Editing a minibinder against a Bacteroidaceae sigma-70 factor

The binder covers a mostly helical surface of RNA polymerase sigma-70 factor from Bacteroidaceae, where leucine, isoleucine and phenylalanine side chains lie alongside glutamates, lysines and arginines. All structures and binding outcomes here are computed predictions, and none is measured.

The target, which may be one domain of the full protein: MDEKRAIALLRQGSHEAFSSIYATYWSKVYNFSRLYTVSTDDAKEAVQSVFVKLWEKRELLDEEKSLEGLLFIMTRNFIFDQDKKHLNEELYRDSVLQAYNEDYIKHHCDLEEQIIAKQLSKHIDLLIDSLPDKQKTAFTLSRKKYLSYKEIAIEMNISEKAVEKLITKALKYLKQNCTLLFIFCSM

The starting binder, 67 residues long: QESAAFLFRKVVYILFGDDKEEIKKWIKRAEKALEKLDEDSFEGRMVRSMLKAMKEVLKELEEEENQ

Predicted structure:
């Protein structure tokens, strides 16, 4: 189904159009959520909340505007709302204003890029914090303190081979759970 | 405070360290992904920013090898 037609039909209450849009975008919203959280449950909650609100407020949709942009801004605003129970009317309206303002998007590309970079860095730090203690220690010494495997081995009182195994496991976990790399792989 | 470029370069180092061959591999994957991504999409902009950072880091690592 053509996306402009799907948006217009969704605005009119078509469940078929909603299902088509959900199928197209649910994984993108999920992957975007994972930039901000390591919790798969929180990312699933973001997907559910964003699409429930999209349905509830479908009358505000404009098929000539970026649906992808709106969905991502809704997701960002949901995650940064300290009370995640309230993707409320005001937050939704702010999301529409931000997503539908072509001048805003064009003139704030540098700001958006900085926000993305900070959130990606935060996501990676949260993944590092979730590592088992020895993996976290070895990986942090390597990437944040710039120690060689030999220096890490001395610091942790283990063999260089054990350091290598810890770093390898940490990298496997990060690459499997970093949403940016999922995007690369899904293409 | 910290620039976007600096933050993306930190991410490249965390994920890839100084591994030139791994960086080259992921540059190719990012370039293929950009062929399929909408220029104005969030994914497209994010992948483009990471690609730029990976190329900059690779260039620096190759220049150090020649010095």
């Amino acid at each position: 189904m053509d996306e402009k037609r799907a948006i217009a039909l969704l605005r009119q209450g078509s469940h078929e159009a909603f299902s088509s849009i959900y199928a197209t975008y649910w994984s993108k919203v999920y992957n975007f959520s994972r930039l901000y959280t390591v919790s798969t449950d929180d990312a699933k909650e973001a997907v559910q909340s964003v699409f429930v609100k999209l349905w509830e407020k479908r009358e505000l949709l404009d098929e000539e505007k970026s649906l992808e942009g709106l969905l991502f801004i809704m997701t960002r605003n949901f995650i940064f709302d300290q009370d995640k129970k309230h993707l409320n009317e005001e937050l939704y309206r702010d999301s529409v204003l931000q997503a539908y303002n072509e001048d805003y998007i064009k003139h704030h590309c540098d700001l958006e890029e900085q926000i993305i970079a900070k959130q990606l860095s935060k996501h990676i730090d949260l993944l590092i914090d979730s590592l088992p203690d020895k993996q976290k220690t070895a990986f942090t010494l390597s990437r944040k303190k710039y120690l060689s495997y030999k220096e890490i081995a001395i610091e942790m009182n283990i063999s260089e081979k054990a350091v290598e195994k810890l770093i390898t496991k940490a990298l496997k976990y990060l690459k499997q759970n970093c949403t940016l790399l999922f995007i690369f792989c899904s293409m | 405070q910290e620039s976007a470029a600096f933050l993306f370069r930190k991410v490249v180092y965390i994920l890839f360290g100084d591994d030139k061959e791994e960086i080259k591999k992921w540059i190719k994957r990012a370039e293929k992904a950009l062929e399929k991504l909408d220029e104005d999409s969030f994914e497209g902009r994010m992948v483009r920013s990471m690609l730029k950072a990976m190329k900059e880091v690779l260039k620096e690592l190759e220049e150090e090898e020649n010095q």

Binder helix 1 lies along the target from E113 to I124 and reaches R143. Helix 2 covers the target's hydrophobic end around F184, and helix 3 meets target L35, I116 and L180. Each mutant is made from the best design so far, the baseline, and compared with it.

The first mutant, V47→S in helix 3, is expected to bind about as well as the baseline. Serine lies against target F184 just as valine does, so this contact does not seem to need a branched hydrophobic group. The edit is not carried forward.

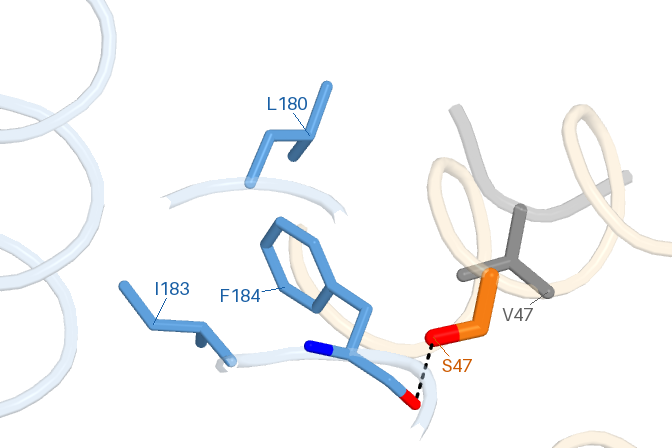
V47→S near target L180, I183 and F184, with the old side chain gray, the new one orange and target residues blue. Throughout, dashed lines are the polar contacts of just the one model drawn; the discussion ignores those that don't recur across predictions.

Carrying F42→Y in helix 3, the binder is improved in predicted binding. Phenylalanine sits among target F32, L35, F72 and I116. Tyrosine keeps I116, leaves the others and hydrogen-bonds to target Q119. The ring probably benefits from a hydroxyl that can reach a polar partner. This mutant becomes the baseline.

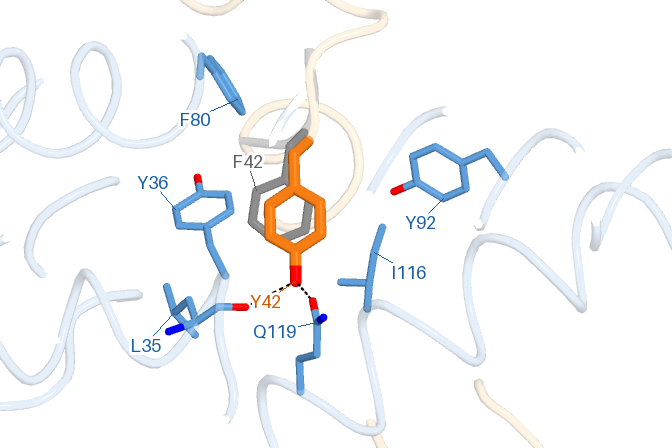
F42→Y near target L35, I116 and Q119, with the old binder laid onto the new pose.

Next come W26→L and E43→I, and predicted affinity worsens greatly. In helix 2, tryptophan spans target L181, F184 and C185, whereas the smaller leucine finds no lasting contact. In helix 3, position 43 moves from target I183 to F72. Losing the broad ring is a likely cause, though the edits cannot be separated. Both are dropped.

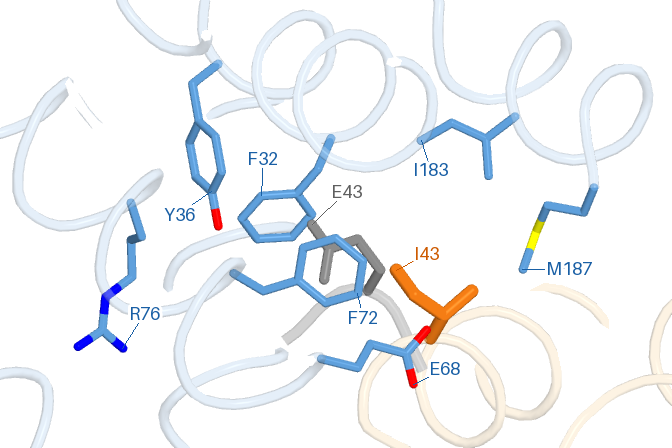
E43→I near target F72, R76 and I183.

All told, the mutant with L7→R and F8→Y, both in helix 1, is predicted to bind much like the baseline. Arginine keeps leucine's contact with target A117 and adds K118. Tyrosine stays on target A117 and L120 and hydrogen-bonds to E113, but leaves I116. These small gains and losses may cancel, and the baseline stands.

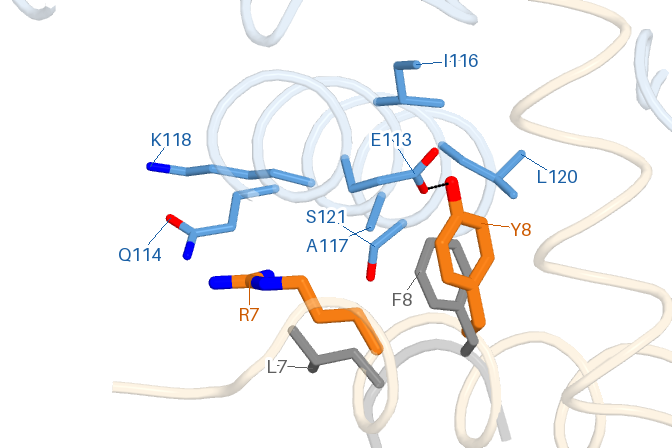
L7→R and F8→Y near target E113, A117, K118 and L120.

Per the model, binding after F8→V moves downward. Phenylalanine stretches across target E113, I116, A117 and L120, while valine reaches only A117. Binder S49 also loses its hydrogen bond to target E113. Made alone, this edit suggests that position 8 needs a side chain broad enough to bridge neighboring turns of the target helix. Phenylalanine stays.

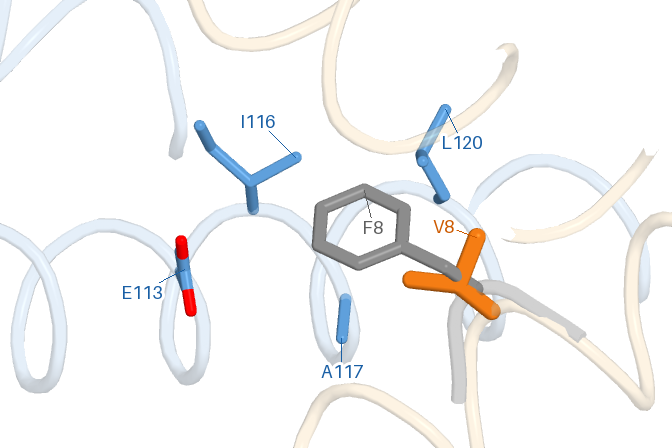
F8→V beside target E113, I116, A117 and L120.

The mutant with F8→M and R29→Q is expected to bind more weakly than the baseline. Methionine retains target A117 and L120 but not E113 or I116, so a flexible chain may be a poor substitute for a flat ring. In helix 2, position 29 also gives up a faint contact with target F184 and C185. Neither edit is kept.

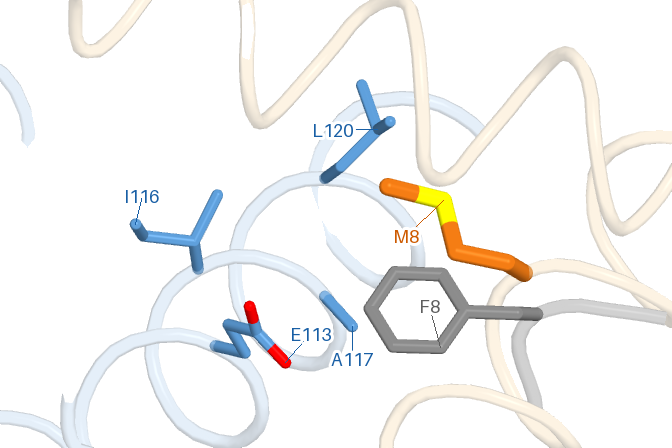
F8→M beside target E113, I116, A117 and L120.

Carrying L7→W and Y42→L, the binder is greatly impaired in predicted binding. Leucine at 42 holds target I116 but cannot make tyrosine's hydrogen bond to Q119. Tryptophan adds target K118 and S121, yet binder F8 loses target I116 and L120, and binder L15 loses target I124. The bulky ring may disturb how helix 1 sits. The baseline stands.

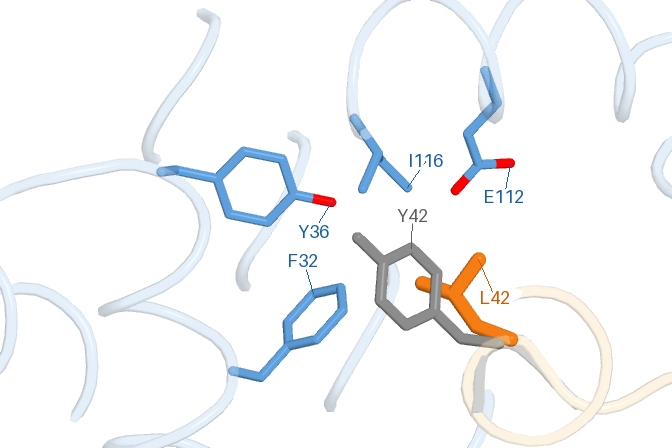
Y42→L near target Y36 and I116, with the old binder laid onto the new pose.

With F8→N and W26→Q, predicted affinity worsens. Asparagine only grazes target A117, and glutamine only grazes F184. The binder shifts, and its Y13 loses a backbone hydrogen bond to target R143. Polar amides presumably cannot cover these hydrophobic patches as the rings do, and both edits are discarded.

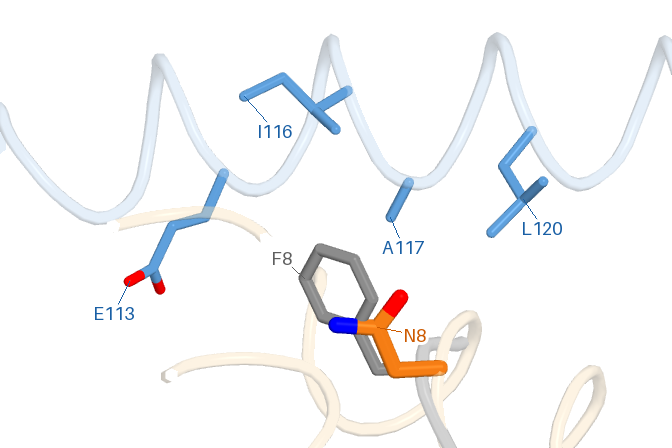
F8→N beside target E113, I116, A117 and L120.

All told, the mutant with L7→R and R29→K is predicted to bind more strongly. Arginine again extends from target A117 to K118, despite the like charge, perhaps because both long side chains have hydrocarbon stems that can touch. Lysine at 29 brushes target F184 and C185 as arginine does, and binder F16 gains target K175. The contacts do not show which edit matters. Both enter the baseline.

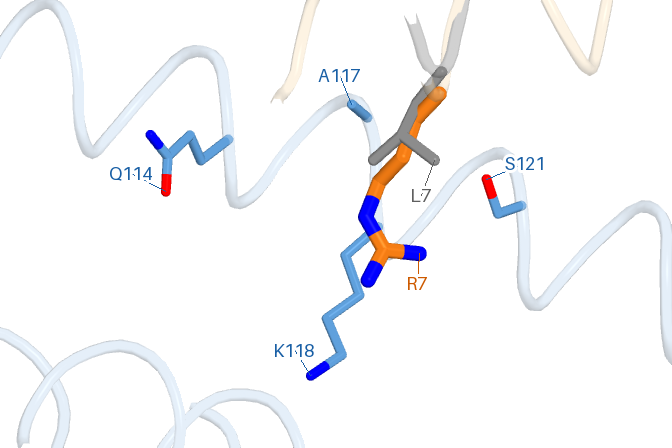
L7→R near target Q114, A117, K118 and S121.

Per the model, binding after I14→Y and F16→Y in helix 1 moves downward. Tyrosine at 14 keeps target I124 and the backbone hydrogen bond to R143, but trades F139 for I128, R143 and K144. Tyrosine at 16 leaves target K175 and makes only glancing contacts. The larger, more polar side chains may fit less snugly, and neither is kept.

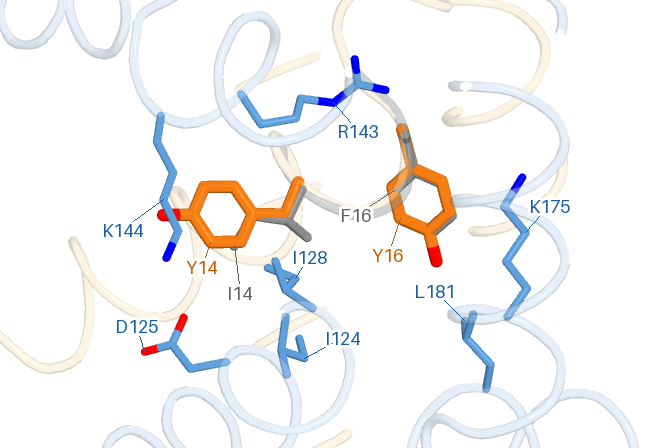
I14→Y and F16→Y near target I124, R143 and K175, with the old binder laid onto the new pose.

The mutant with A4→Q and M50→F is expected to bind far more weakly. In helix 1, alanine nestles against target E113 and Q114, while glutamine holds nothing consistently. In helix 3, phenylalanine keeps target L180 and swaps L120 for F184, which binder M54 then no longer touches. Either site may lack room for the added bulk. The baseline stands.

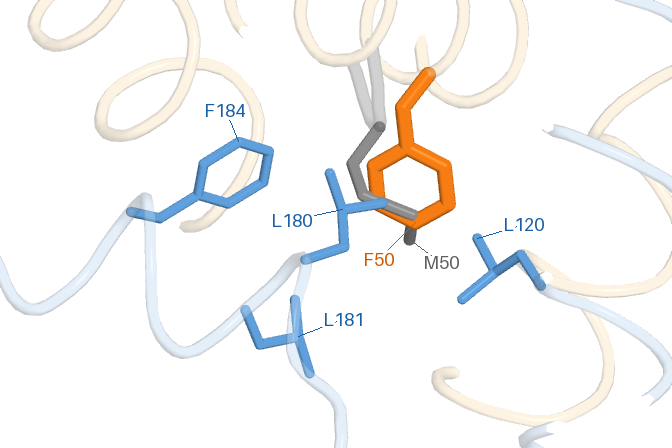
M50→F among target L120, L180, L181 and F184.

Carrying F8→Y and V47→S, the binder is improved in predicted binding. Local contacts hardly explain it: tyrosine keeps target A117 and L120 but loses E113 and I116, and serine remains on F184. Elsewhere, binder Y42 now hydrogen-bonds to the backbone of target L35 and rests against Y36, and binder K29 settles onto target C185. Each edit has appeared in a mutant with no clear gain, so their value seems to depend on the surrounding sequence. The pair joins the baseline.

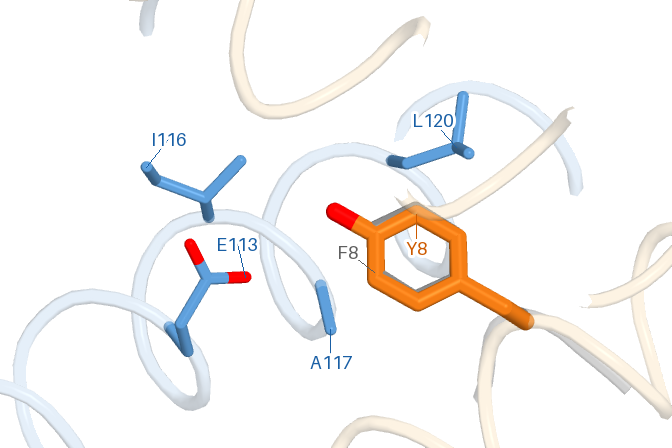
F8→Y beside target E113, I116, A117 and L120.

Next are R7→Y and Y42→F, and predicted affinity worsens sharply. Tyrosine at 7 adds target S121. Phenylalanine at 42 moves in among target F32, F72 and L180, but lacks the hydroxyl that bonds to the target's L35 backbone. Both it and binder E43 lose target Y36. Wider contact apparently cannot replace these polar links, although a ring at 7 may also be costly. Both edits are dropped.

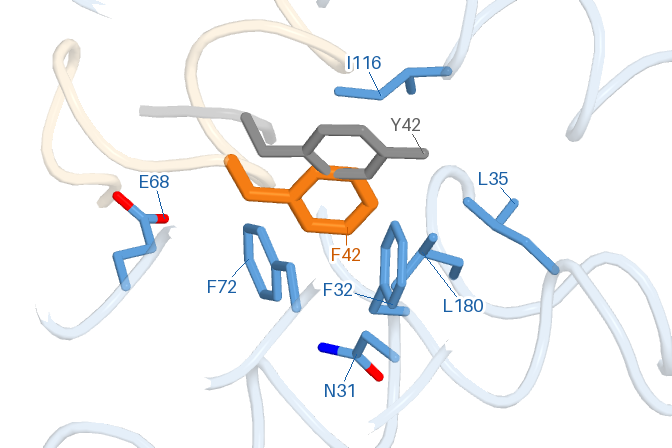
Y42→F among target F32, L35, F72, I116 and L180.

All told, the A33→M mutant is predicted to bind far more weakly. This helix 2 alanine lies against target F184 and M187. Methionine keeps F184 but exchanges M187 for I183, which binder L37 loses, and binder K29 comes off target C185. A small residue probably lets the helix approach closely, and alanine stays.

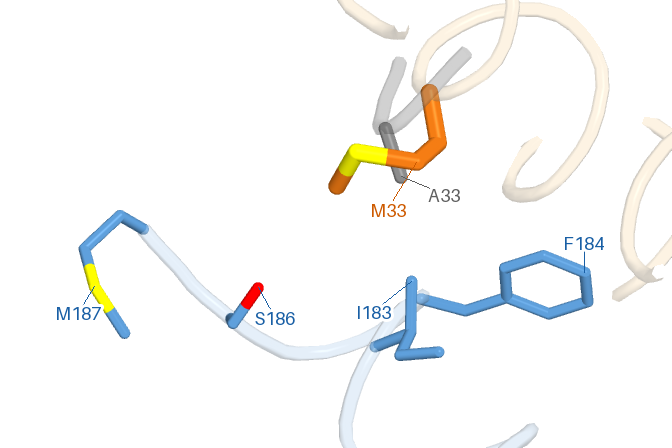
A33→M near target I183, F184 and M187.

Per the model, binding after E43→R and M50→R moves far downward. In the baseline, binder E43 hydrogen-bonds to target Y36 and forms a salt bridge with R76. Arginine reverses the charge, loses both and lies against target F72. Arginine at 50 abandons hydrophobic target L180 and F184 for I183 and a salt bridge with E113, and the binder shifts. The new ion pair seems poor compensation, and neither edit is kept.

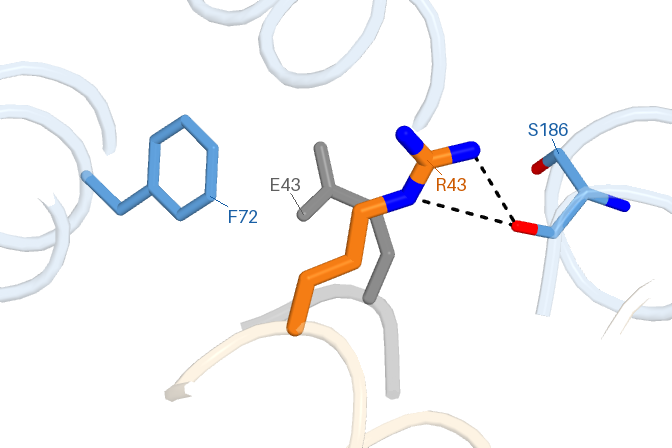
E43→R near target F72 and S186, with the old binder laid onto the new pose.

The mutant with Y8→L and L15→V is expected to bind far more weakly. Leucine at 8 touches target E113 and A117 but misses L120. Further along helix 1, L15 bridges target I124, L174 and L181, of which valine reaches only L181. Both smaller side chains probably leave hydrophobic surface uncovered. The baseline stands.

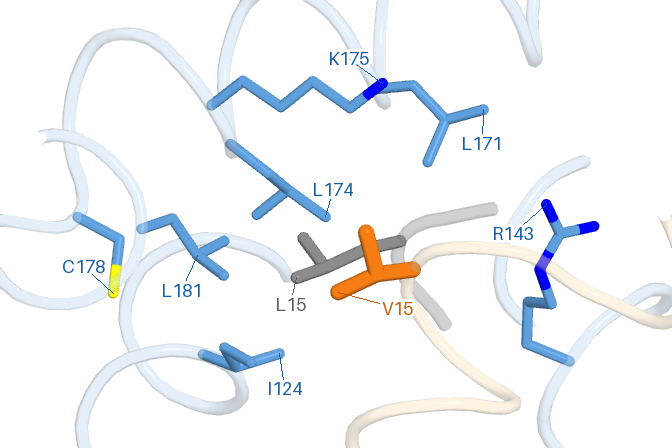
L15→V near target I124, L174 and L181.

Carrying Y8→L and E43→D, the binder is greatly impaired in predicted binding. Leucine again misses target L120. Aspartate keeps the negative charge and target I183 but, being a carbon shorter, seems unable to reach Y36 and R76. Binder Y42 also loses its hydrogen bond to target L35. Either edit could account for the drop, and both are discarded.

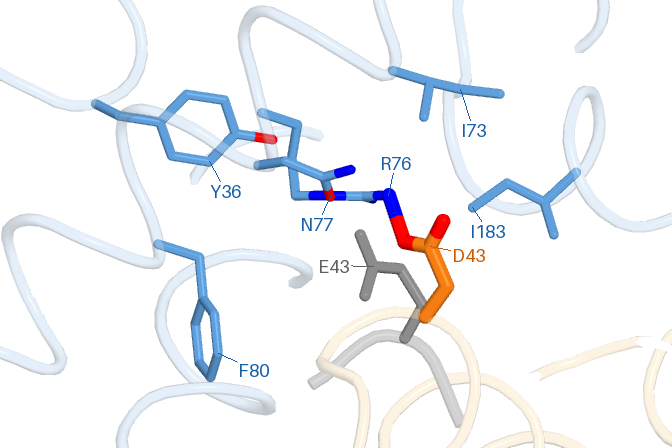
E43→D near target Y36, R76 and I183.

With L15→Q and M50→V, predicted affinity worsens greatly. In the baseline, binder L15 covers target I124, L174 and L181, and binder M50 covers target L180 and F184. The mutant cannot be placed reliably, so its contacts are unknown. Making one side chain polar and shortening the other plausibly removes too much hydrophobic support. Neither edit is kept.

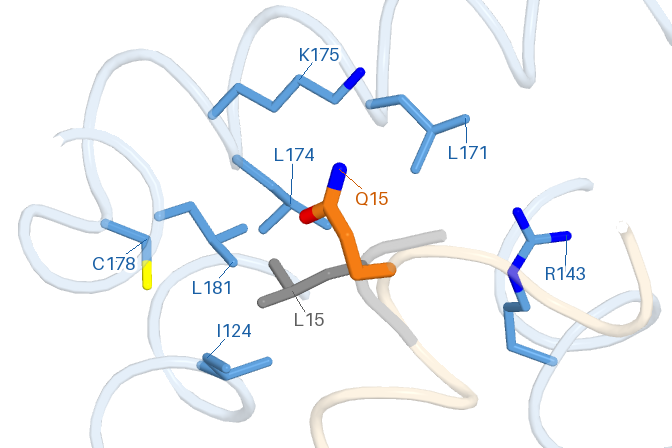
L15→Q near target I124, L174 and L181.

The best design carries L7→R, F8→Y, R29→K, F42→Y and V47→S. It is predicted to bind far better than the starting binder, with a confidently modelled interface.

Its sequence: QESAAFRYRKVVYILFGDDKEEIKKWIKKAEKALEKLDEDSYEGRMSRSMLKAMKEVLKELEEEENQ

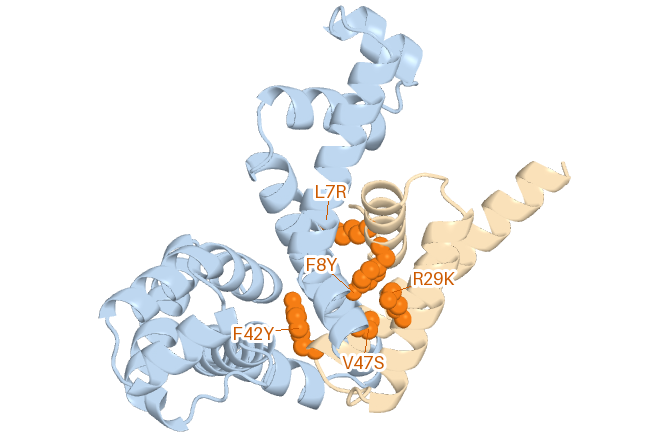
The final complex, with the target pale blue, the binder pale orange and the side chains that differ from the start as orange spheres.

The predictions favor a binder that covers this target's hydrophobic surface with well-sized side chains. That means an aromatic ring at binder position 8 over target A117 and L120, leucine at 15 between target I124, L174 and L181, tryptophan at 26 across target L181, F184 and C185, and methionine at 50 against target L180. They also favor polar anchors on helix 3: tyrosine at 42 for its hydrogen bond, and glutamate at 43 to reach target Y36 and R76. Arginine at 7 is favored together with lysine at 29, and serine at 47 together with tyrosine at 8.

The predictions disfavor enlarging the binder's alanines at 4 and 33, losing the rings at 8, 26 or 42, placing a ring at 7 or tyrosines at 14 and 16, shortening or reversing the acid at 43, and making 15 or 50 smaller or polar. Single edits support the preferences at 8, 33 and 42, while the others rest on paired edits and are less certain.